Designing a nanobody against a Cryobacterium PH domain-containing protein

The binder covers a largely helical surface of this Cryobacterium PH domain-containing protein, where small nonpolar side chains lie among charged ones, with loops at the edges. All structures and outcomes here are computed predictions, untested by experiment.

Target: MTHNAEDEEILKQWIRRLSQALQIVDLEVDNDLILTVAGEAAHAVSPTAAPITTFMVGYAAGLAATNSEVTSRTAVARAADVVIAVCQKPENEHPDTTGWVNTAQ

Starting nanobody: QVQLQESGGGLVQAGGSLRLSCAASGNISKFYYMGWYRQAPGKEREFVAAILKDGSTDYADSVKGRFTISRDNAKNTVYLQMNSLKPEDTAVYYCASNGGLYWGQGTQVTVSS

Folding the sequences together gives this model.
């Protein structure tokens, strides 16, 4: 839709501007994944959780990309997928504690 | 709750090949990240390879050009083709889903010189 295309172009320009200002040179932003994380957090917890959760995903991804051999894109997808799973599952059905404890970053 | 079962490990001579499989319960096409990790005795678990929802892949530097991760969504299975194996590749290999939140029990790969 034309309105969606204009909004997407405005967002692309904004992201480009922020990337330059923050000196981020190797991050390909997956807007749909970030929005998915935000939506999952808002639904599971509250609307306030959305920006906090997306910030935490970005922070975790930044640490992982610095400390491991993965690209920033992979680090973001990995952190986002953890969060989406957490948002979608009841607390008592949460992961194998061995895997979660041993591999959390 | 996702369940993962790795298979295909074994004993192989240096320079040989193995193909690991990870059968998952549930629909893996919905996961943004699936990956392979490995752990050698006395060492920390380390990243090997990942495949993202859009099919793109990422590899640890130590395995680039030798290992290939792939998946078959219809079979809910992720594969790791390991070529030109070295003694340093000896480890228990784990399949992980949901960004590493869920793990299988692992499959032993032993590469003899």
């Amino acid at each position: 839709m034309t309105h969606n295309a204009e909004d997407e172009e405005i967002l692309k320009q904004w992201i480009r501007r922020l990337s330059q200002a923050l000196q981020i040179v190797d991050l390909e932003v997956d807007n749909d994944l970030i929005l998915t994380v935000a939506g999952e957090a808002a639904h599971a917890v509250s609307p306030t959780a959305a920006p906090i959760t997306t910030f935490m995903v970005g922070y975790a991804a930044g640490l992982a990309a610095t400390n491991s051999e993965v690209t920033s894109r992979t680090a973001v997808a990995r952190a986002a997928d953890v969060v989406i799973a957490v948002c979608q599952k009841p607390e008592n059905e949460h992961p194998d504690t061995t895997g979660w404890v041993n591999t959390a970053q | 709750q996702v369940q993962l079962q790795e298979s295909g490990g074994g004993l192989v001579q240096a320079g040989g090949s193995l193909r690991l499989s990870c059968a998952a319960s549930g629909n893996i096409s919905k996961f943004y990240y699936m990956g392979w990790y490995r752990q050698a005795p006395g060492k920390e678990r380390e990243f090997v390879a990942a495949i993202l929802k859009d099919g793109s892949t990422d590899y640890a530097d130590s395995v680039k050009g030798r290992f290939t991760i792939s998946r078959d969504n219809a079979k809910n299975t992720v594969y790791l083709q390991m070529n030109s194996l070295k003694p340093e590749d000896t480890a228990v290999y784990y399949c992980a889903s949901n960004g590493g939140l869920y793990w299988g029990q692992g499959t032993q790969v032993t590469v003899s010189s």

Numbering is sequential along each chain, rather than by an antibody scheme. Every mutation is in the binder and is made on the running best.

Round 1. Problem: Is predicted binding lower or higher after D58H and G99I? Solution: Far lower. Binder D58 in CDR2 hydrogen-bonds to target T71 and T74, while G99 in CDR3 grazes the helix around target D81. The variant cannot be placed reliably. Lost hydrogen bonds or crowding by isoleucine could be responsible.

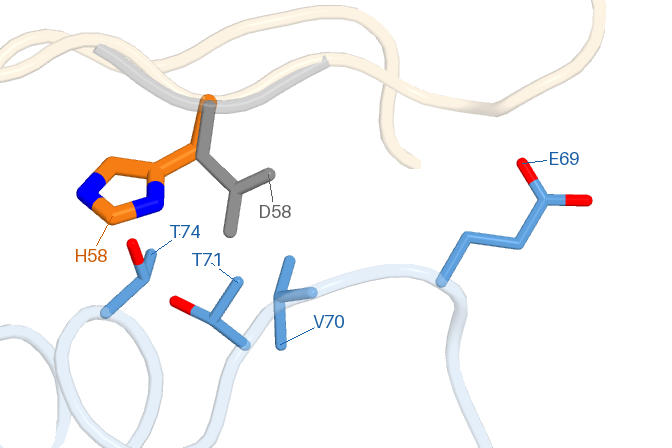
D58H, laid onto the earlier pose, near target V70, T71 and T74, with the old side chain gray, the new one orange and target residues blue. Dashes in these pictures mark polar contacts in a single prediction; the text follows the consensus of the predictions, so the two can differ.

Round 2. Problem: Sort Y32F with Y33F into a predicted bin: stronger binder, weaker binder or no change. Solution: A stronger binder is predicted, and it becomes the running best. Both CDR1 residues keep their backbone hydrogen bonds to target D81. F32 adds target D32, T36 and A77 to its contacts with L33 and I84, and binder K53 gains a salt bridge to target D32. Shedding the hydroxyls may let the rings settle against nonpolar surface.

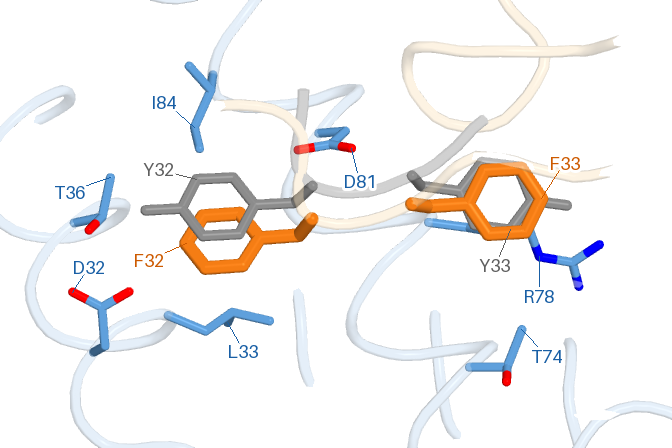
Y32F and Y33F among target L33, T36, R78, D81 and I84.

Round 3. Problem: Would one anticipate weaker predicted binding from S56Y with L101Y? Solution: No, comparable binding is predicted. Y56 in CDR2 adds a hydrogen bond to target T71, and Y101 in CDR3 trades target V82 for a broader patch including A85, V86 and P95. The added contacts bring no clear benefit, and the running best stands.

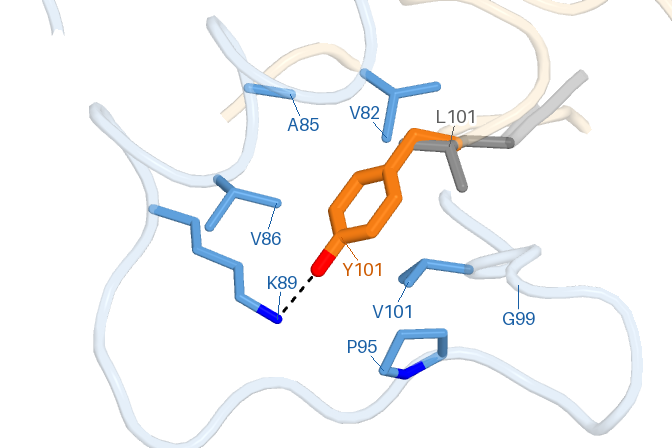
L101Y near target V82, A85, V86 and P95.

Round 4. Problem: Do F32L and Y59T leave the target bound more firmly in the model? Solution: No, far less firmly, with no dependable pose. Leucine may fill the space by target L33 and I84 less well than a ring. Binder Y59 in CDR2 only brushes target E69, but could support the nanobody's fold, so either mutation may be at fault.

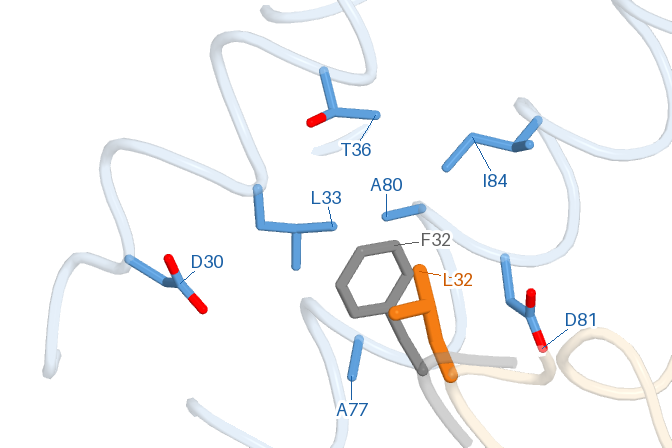
F32L near target L33, T36, A77 and I84.

Round 5. Problem: Would F32Y with L101T be a predicted gain or loss? Solution: A loss. Binder Y32 gives up target D32 and T36, and the K53 salt bridge disappears. The smaller, more polar T101 scarcely reaches target V82, which leucine rested against. Both sites lose contact, so neither takes sole blame.

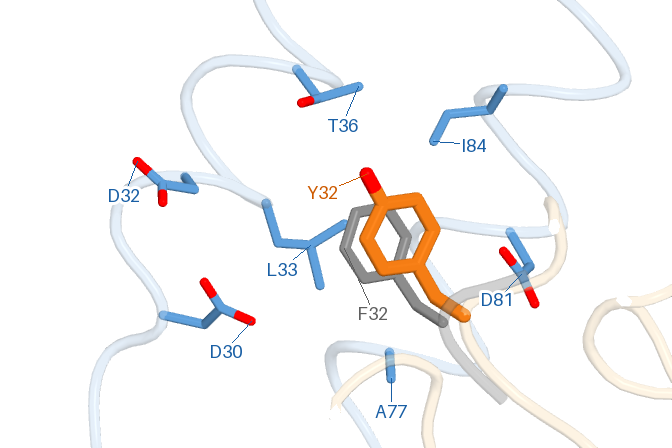
F32Y near target D32, L33, T36 and I84.

Round 6. Problem: Is modelled binding lower or higher after F32H and D54Y? Solution: Lower. Binder H32 adds a hydrogen bond to target D81 but loses T36, A77 and I84. In CDR2, D54Y removes a possible repulsion with target D30, but also the salt bridge to target R73, and the tyrosine finds no lasting partner. The pose shifts too, blurring the cause.

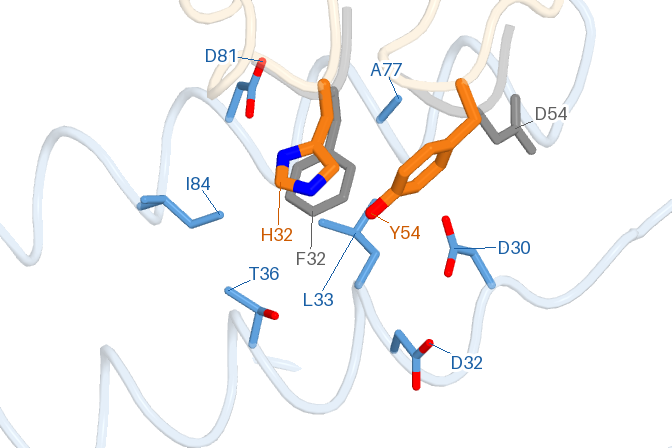
F32H and D54Y, with target D30, L33, D81 and I84.

Round 7. Problem: Which predicted bin takes F32W: stronger, weaker or unchanged? Solution: Weaker. Tryptophan retains target L33 and T36 but loses A77 and I84, and the binder's K53 salt bridge breaks. This lone mutation suggests that the larger ring fits the site less well than phenylalanine.

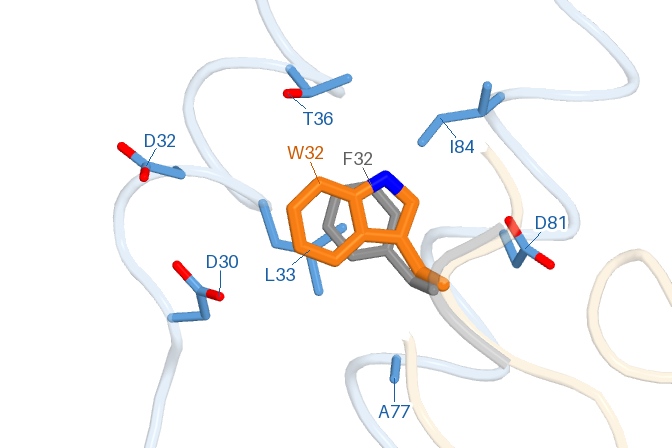
F32W near target L33, T36, A77 and I84.

Round 8. Problem: Is the variant with S56Y alone predicted to bind less well than the running best? Solution: No, better binding is predicted, and the mutation is carried forward. Like serine, tyrosine lies against target R73, but it also hydrogen-bonds to target T71, probably thanks to its longer reach. In round 3, L101Y apparently masked this benefit.

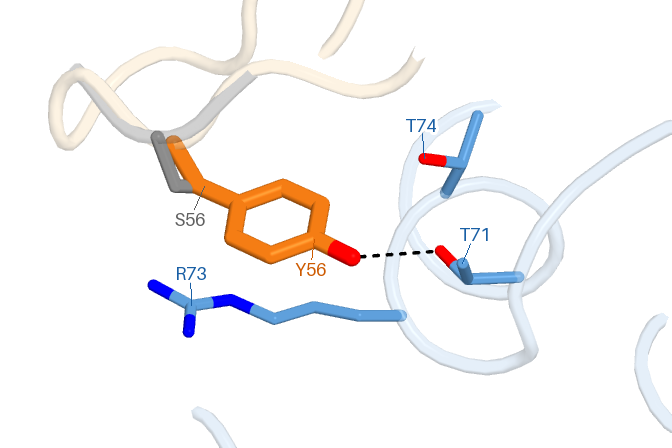
S56Y beside target T71, R73 and T74.

Round 9. Problem: Is the target predicted to be held more firmly after F31I and N98R? Solution: No, about as firmly, so neither is kept. Binder position 31 in CDR1 only skims target D81 either way. In CDR3, R98 replaces asparagine's faint contacts with a salt bridge to that aspartate. Meanwhile binder F32 and F33 lose target A77, perhaps cancelling the benefit.

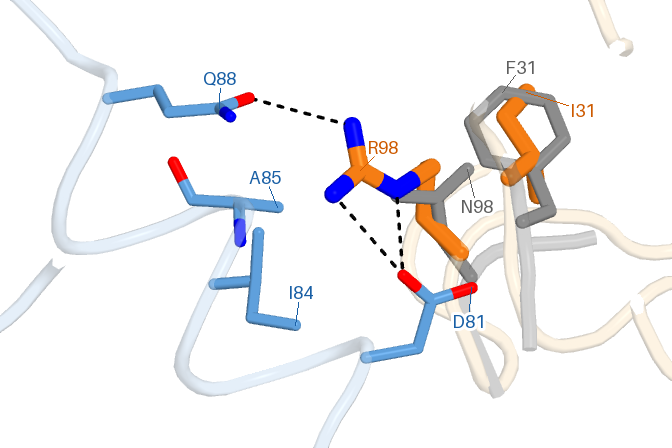
N98R and F31I, with target D81, I84, A85 and Q88.

Round 10. Problem: Would N98R with L101Y be a computed gain or loss? Solution: A gain, giving a new running best. The pose shifts. Binder R98 forms its salt bridge to target D81, lies along I84 and A85, and hydrogen-bonds to Q88. Binder Y101 leaves target V82 for A85, V86 and the E93–P95 loop, making a backbone hydrogen bond with D96. Neither mutation brought a gain in its earlier pairing, so they may cooperate.

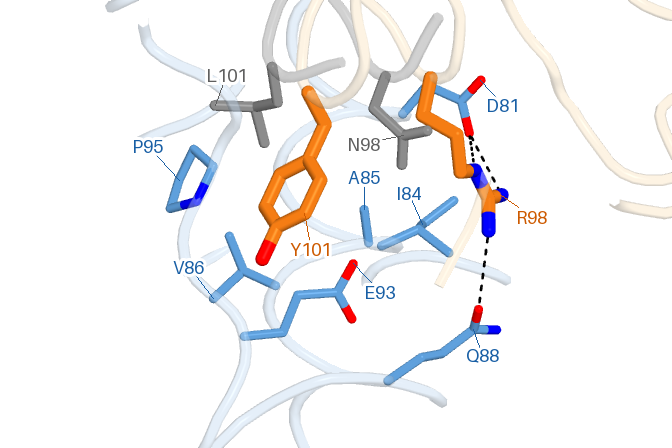
L101Y and N98R, with the old binder laid onto the new pose, near target D81, A85, Q88 and P95.

Round 11. Problem: Is predicted binding lower or higher after F33R and Y56W? Solution: Far lower, and no trustworthy pose emerges. Binder F33 lay against target T74 and R78, where arginine would meet a like charge. Tryptophan at 56 lacks tyrosine's hydroxyl, the likely partner of target T71. Either could be damaging.

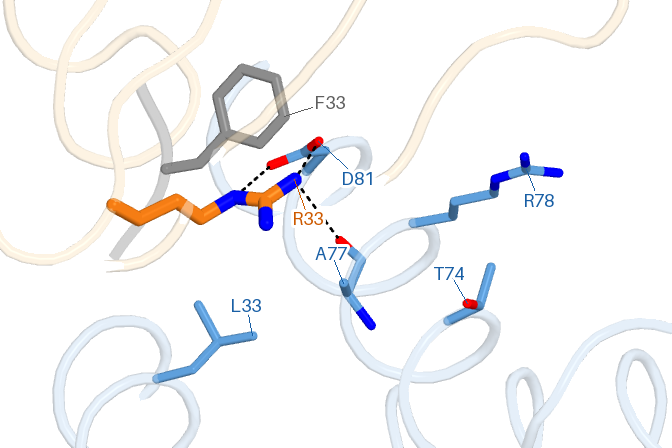
F33R near target T74, R78 and D81.

Round 12. Problem: Sort Y56N with D58T by predicted binding: stronger, weaker or unchanged. Solution: Much weaker. Binder N56 makes only glancing contact with target R73 and T74. Binder T58 keeps a hydrogen bond to target T74, but both positions lose their bonds to T71, which plausibly loosens CDR2.

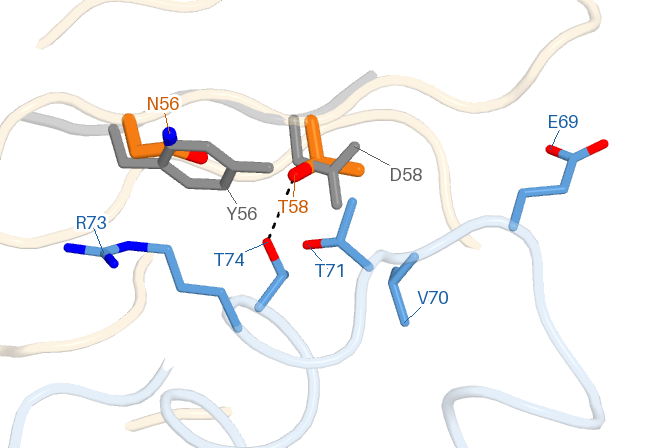
D58T and Y56N near target T71, R73 and T74.

Round 13. Problem: Would one anticipate weaker predicted binding from D58L? Solution: Yes, it is predicted to be far weaker, with no credible placement. Leucine is close to aspartate in size, but its side chain cannot accept hydrogen bonds from target T71 and T74. With nothing else changed, this points to binder D58 as a polar anchor.

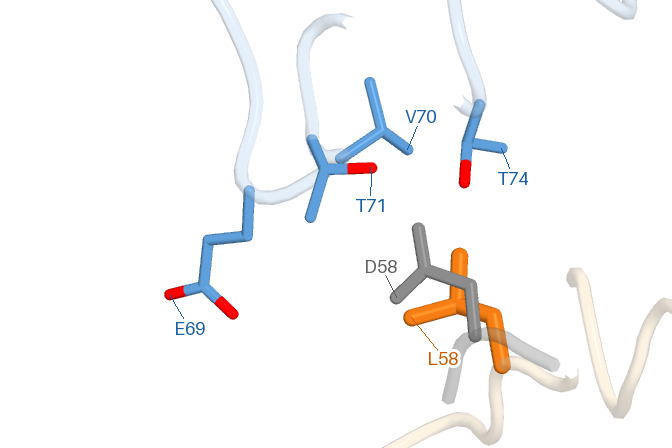
D58L near target V70, T71 and T74.

Round 14. Problem: Do F32Y and Y101L leave the modelled complex more firmly bound? Solution: No, about as firmly, and the running best stays. Binder Y32 loses target T36, while L101 retreats from the target loop to V82. The contacts do not explain why this costs so little, but the result cautions against crediting Y101 alone for round 10.

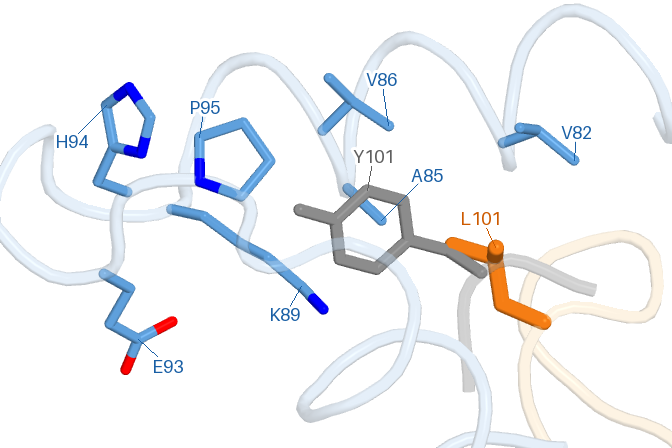
Y101L near target V82, A85, V86 and P95.

Round 15. Problem: Would R98L be a predicted gain or loss? Solution: A loss. Leucine touches target V82 but forfeits the salt bridge to D81 and the hydrogen bond to Q88. Binder Y101 also loses its backbone bond with target D96, suggesting that arginine helps position the rest of CDR3.

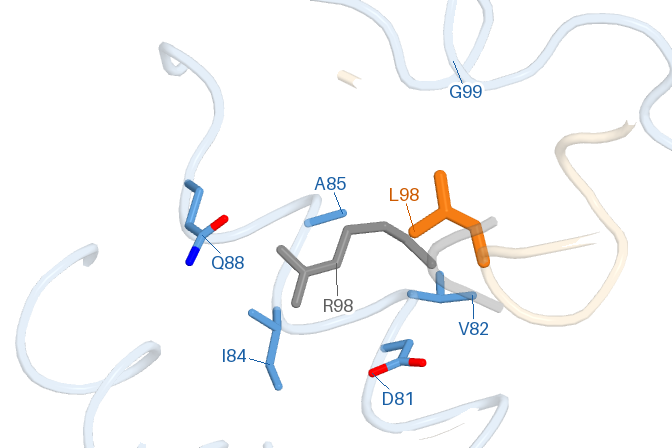
R98L near target D81, V82, A85 and Q88.

Round 16. Problem: Is computed binding lower or higher after F33E? Solution: Lower. Binder E33 gains a salt bridge to target R78, but loses contact with T74 and sits near the negative D81. An uncharged ring seems better suited to a spot between opposite charges.

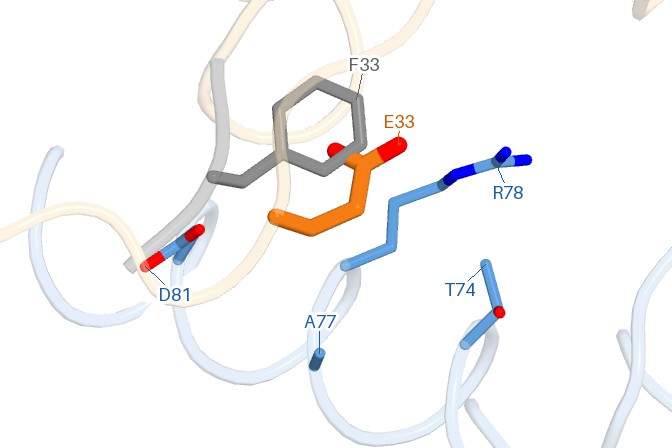
F33E among target T74, A77, R78 and D81.

The best design overall comes from round 10 and carries Y32F, Y33F, S56Y, N98R and L101Y. It is predicted to bind far better than the start, with moderate confidence in the modelled interface.

Final nanobody: QVQLQESGGGLVQAGGSLRLSCAASGNISKFFFMGWYRQAPGKEREFVAAILKDGYTDYADSVKGRFTISRDNAKNTVYLQMNSLKPEDTAVYYCASRGGYYWGQGTQVTVSS

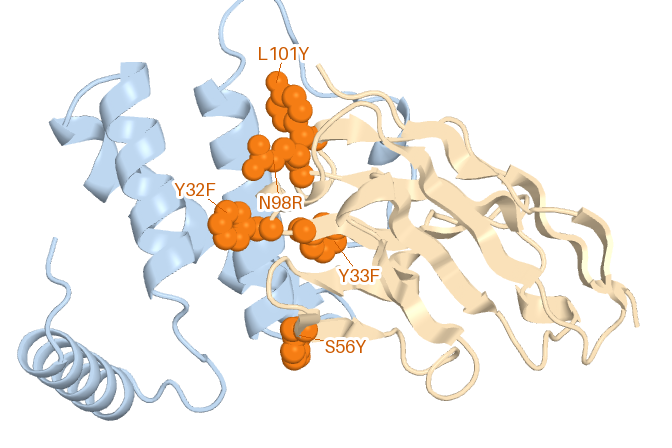
The final complex, with the target pale blue, the binder pale orange and side chains that differ from the start as orange spheres.

What does this target want? In CDR1, the predictions favor phenylalanine at 32, against target L33, T36 and I84, and at 33, against target T74 and R78, with both backbones bonded to target D81. In CDR2, they favor aspartate at 58 and tyrosine at 56 for hydrogen bonds around target T71. Binder D54 pairs with target R73, though it is never tested alone. In CDR3, they favor arginine at 98, reaching target D81 and Q88, with tyrosine at 101 as a less certain partner.

The predictions argue against tryptophan at 32, glutamate at 33, and leucine at 58 or 98. Histidine or threonine at 58, arginine at 33, leucine or histidine at 32, and asparagine or tryptophan at 56 are also suspect, although each fares poorly only alongside another mutation.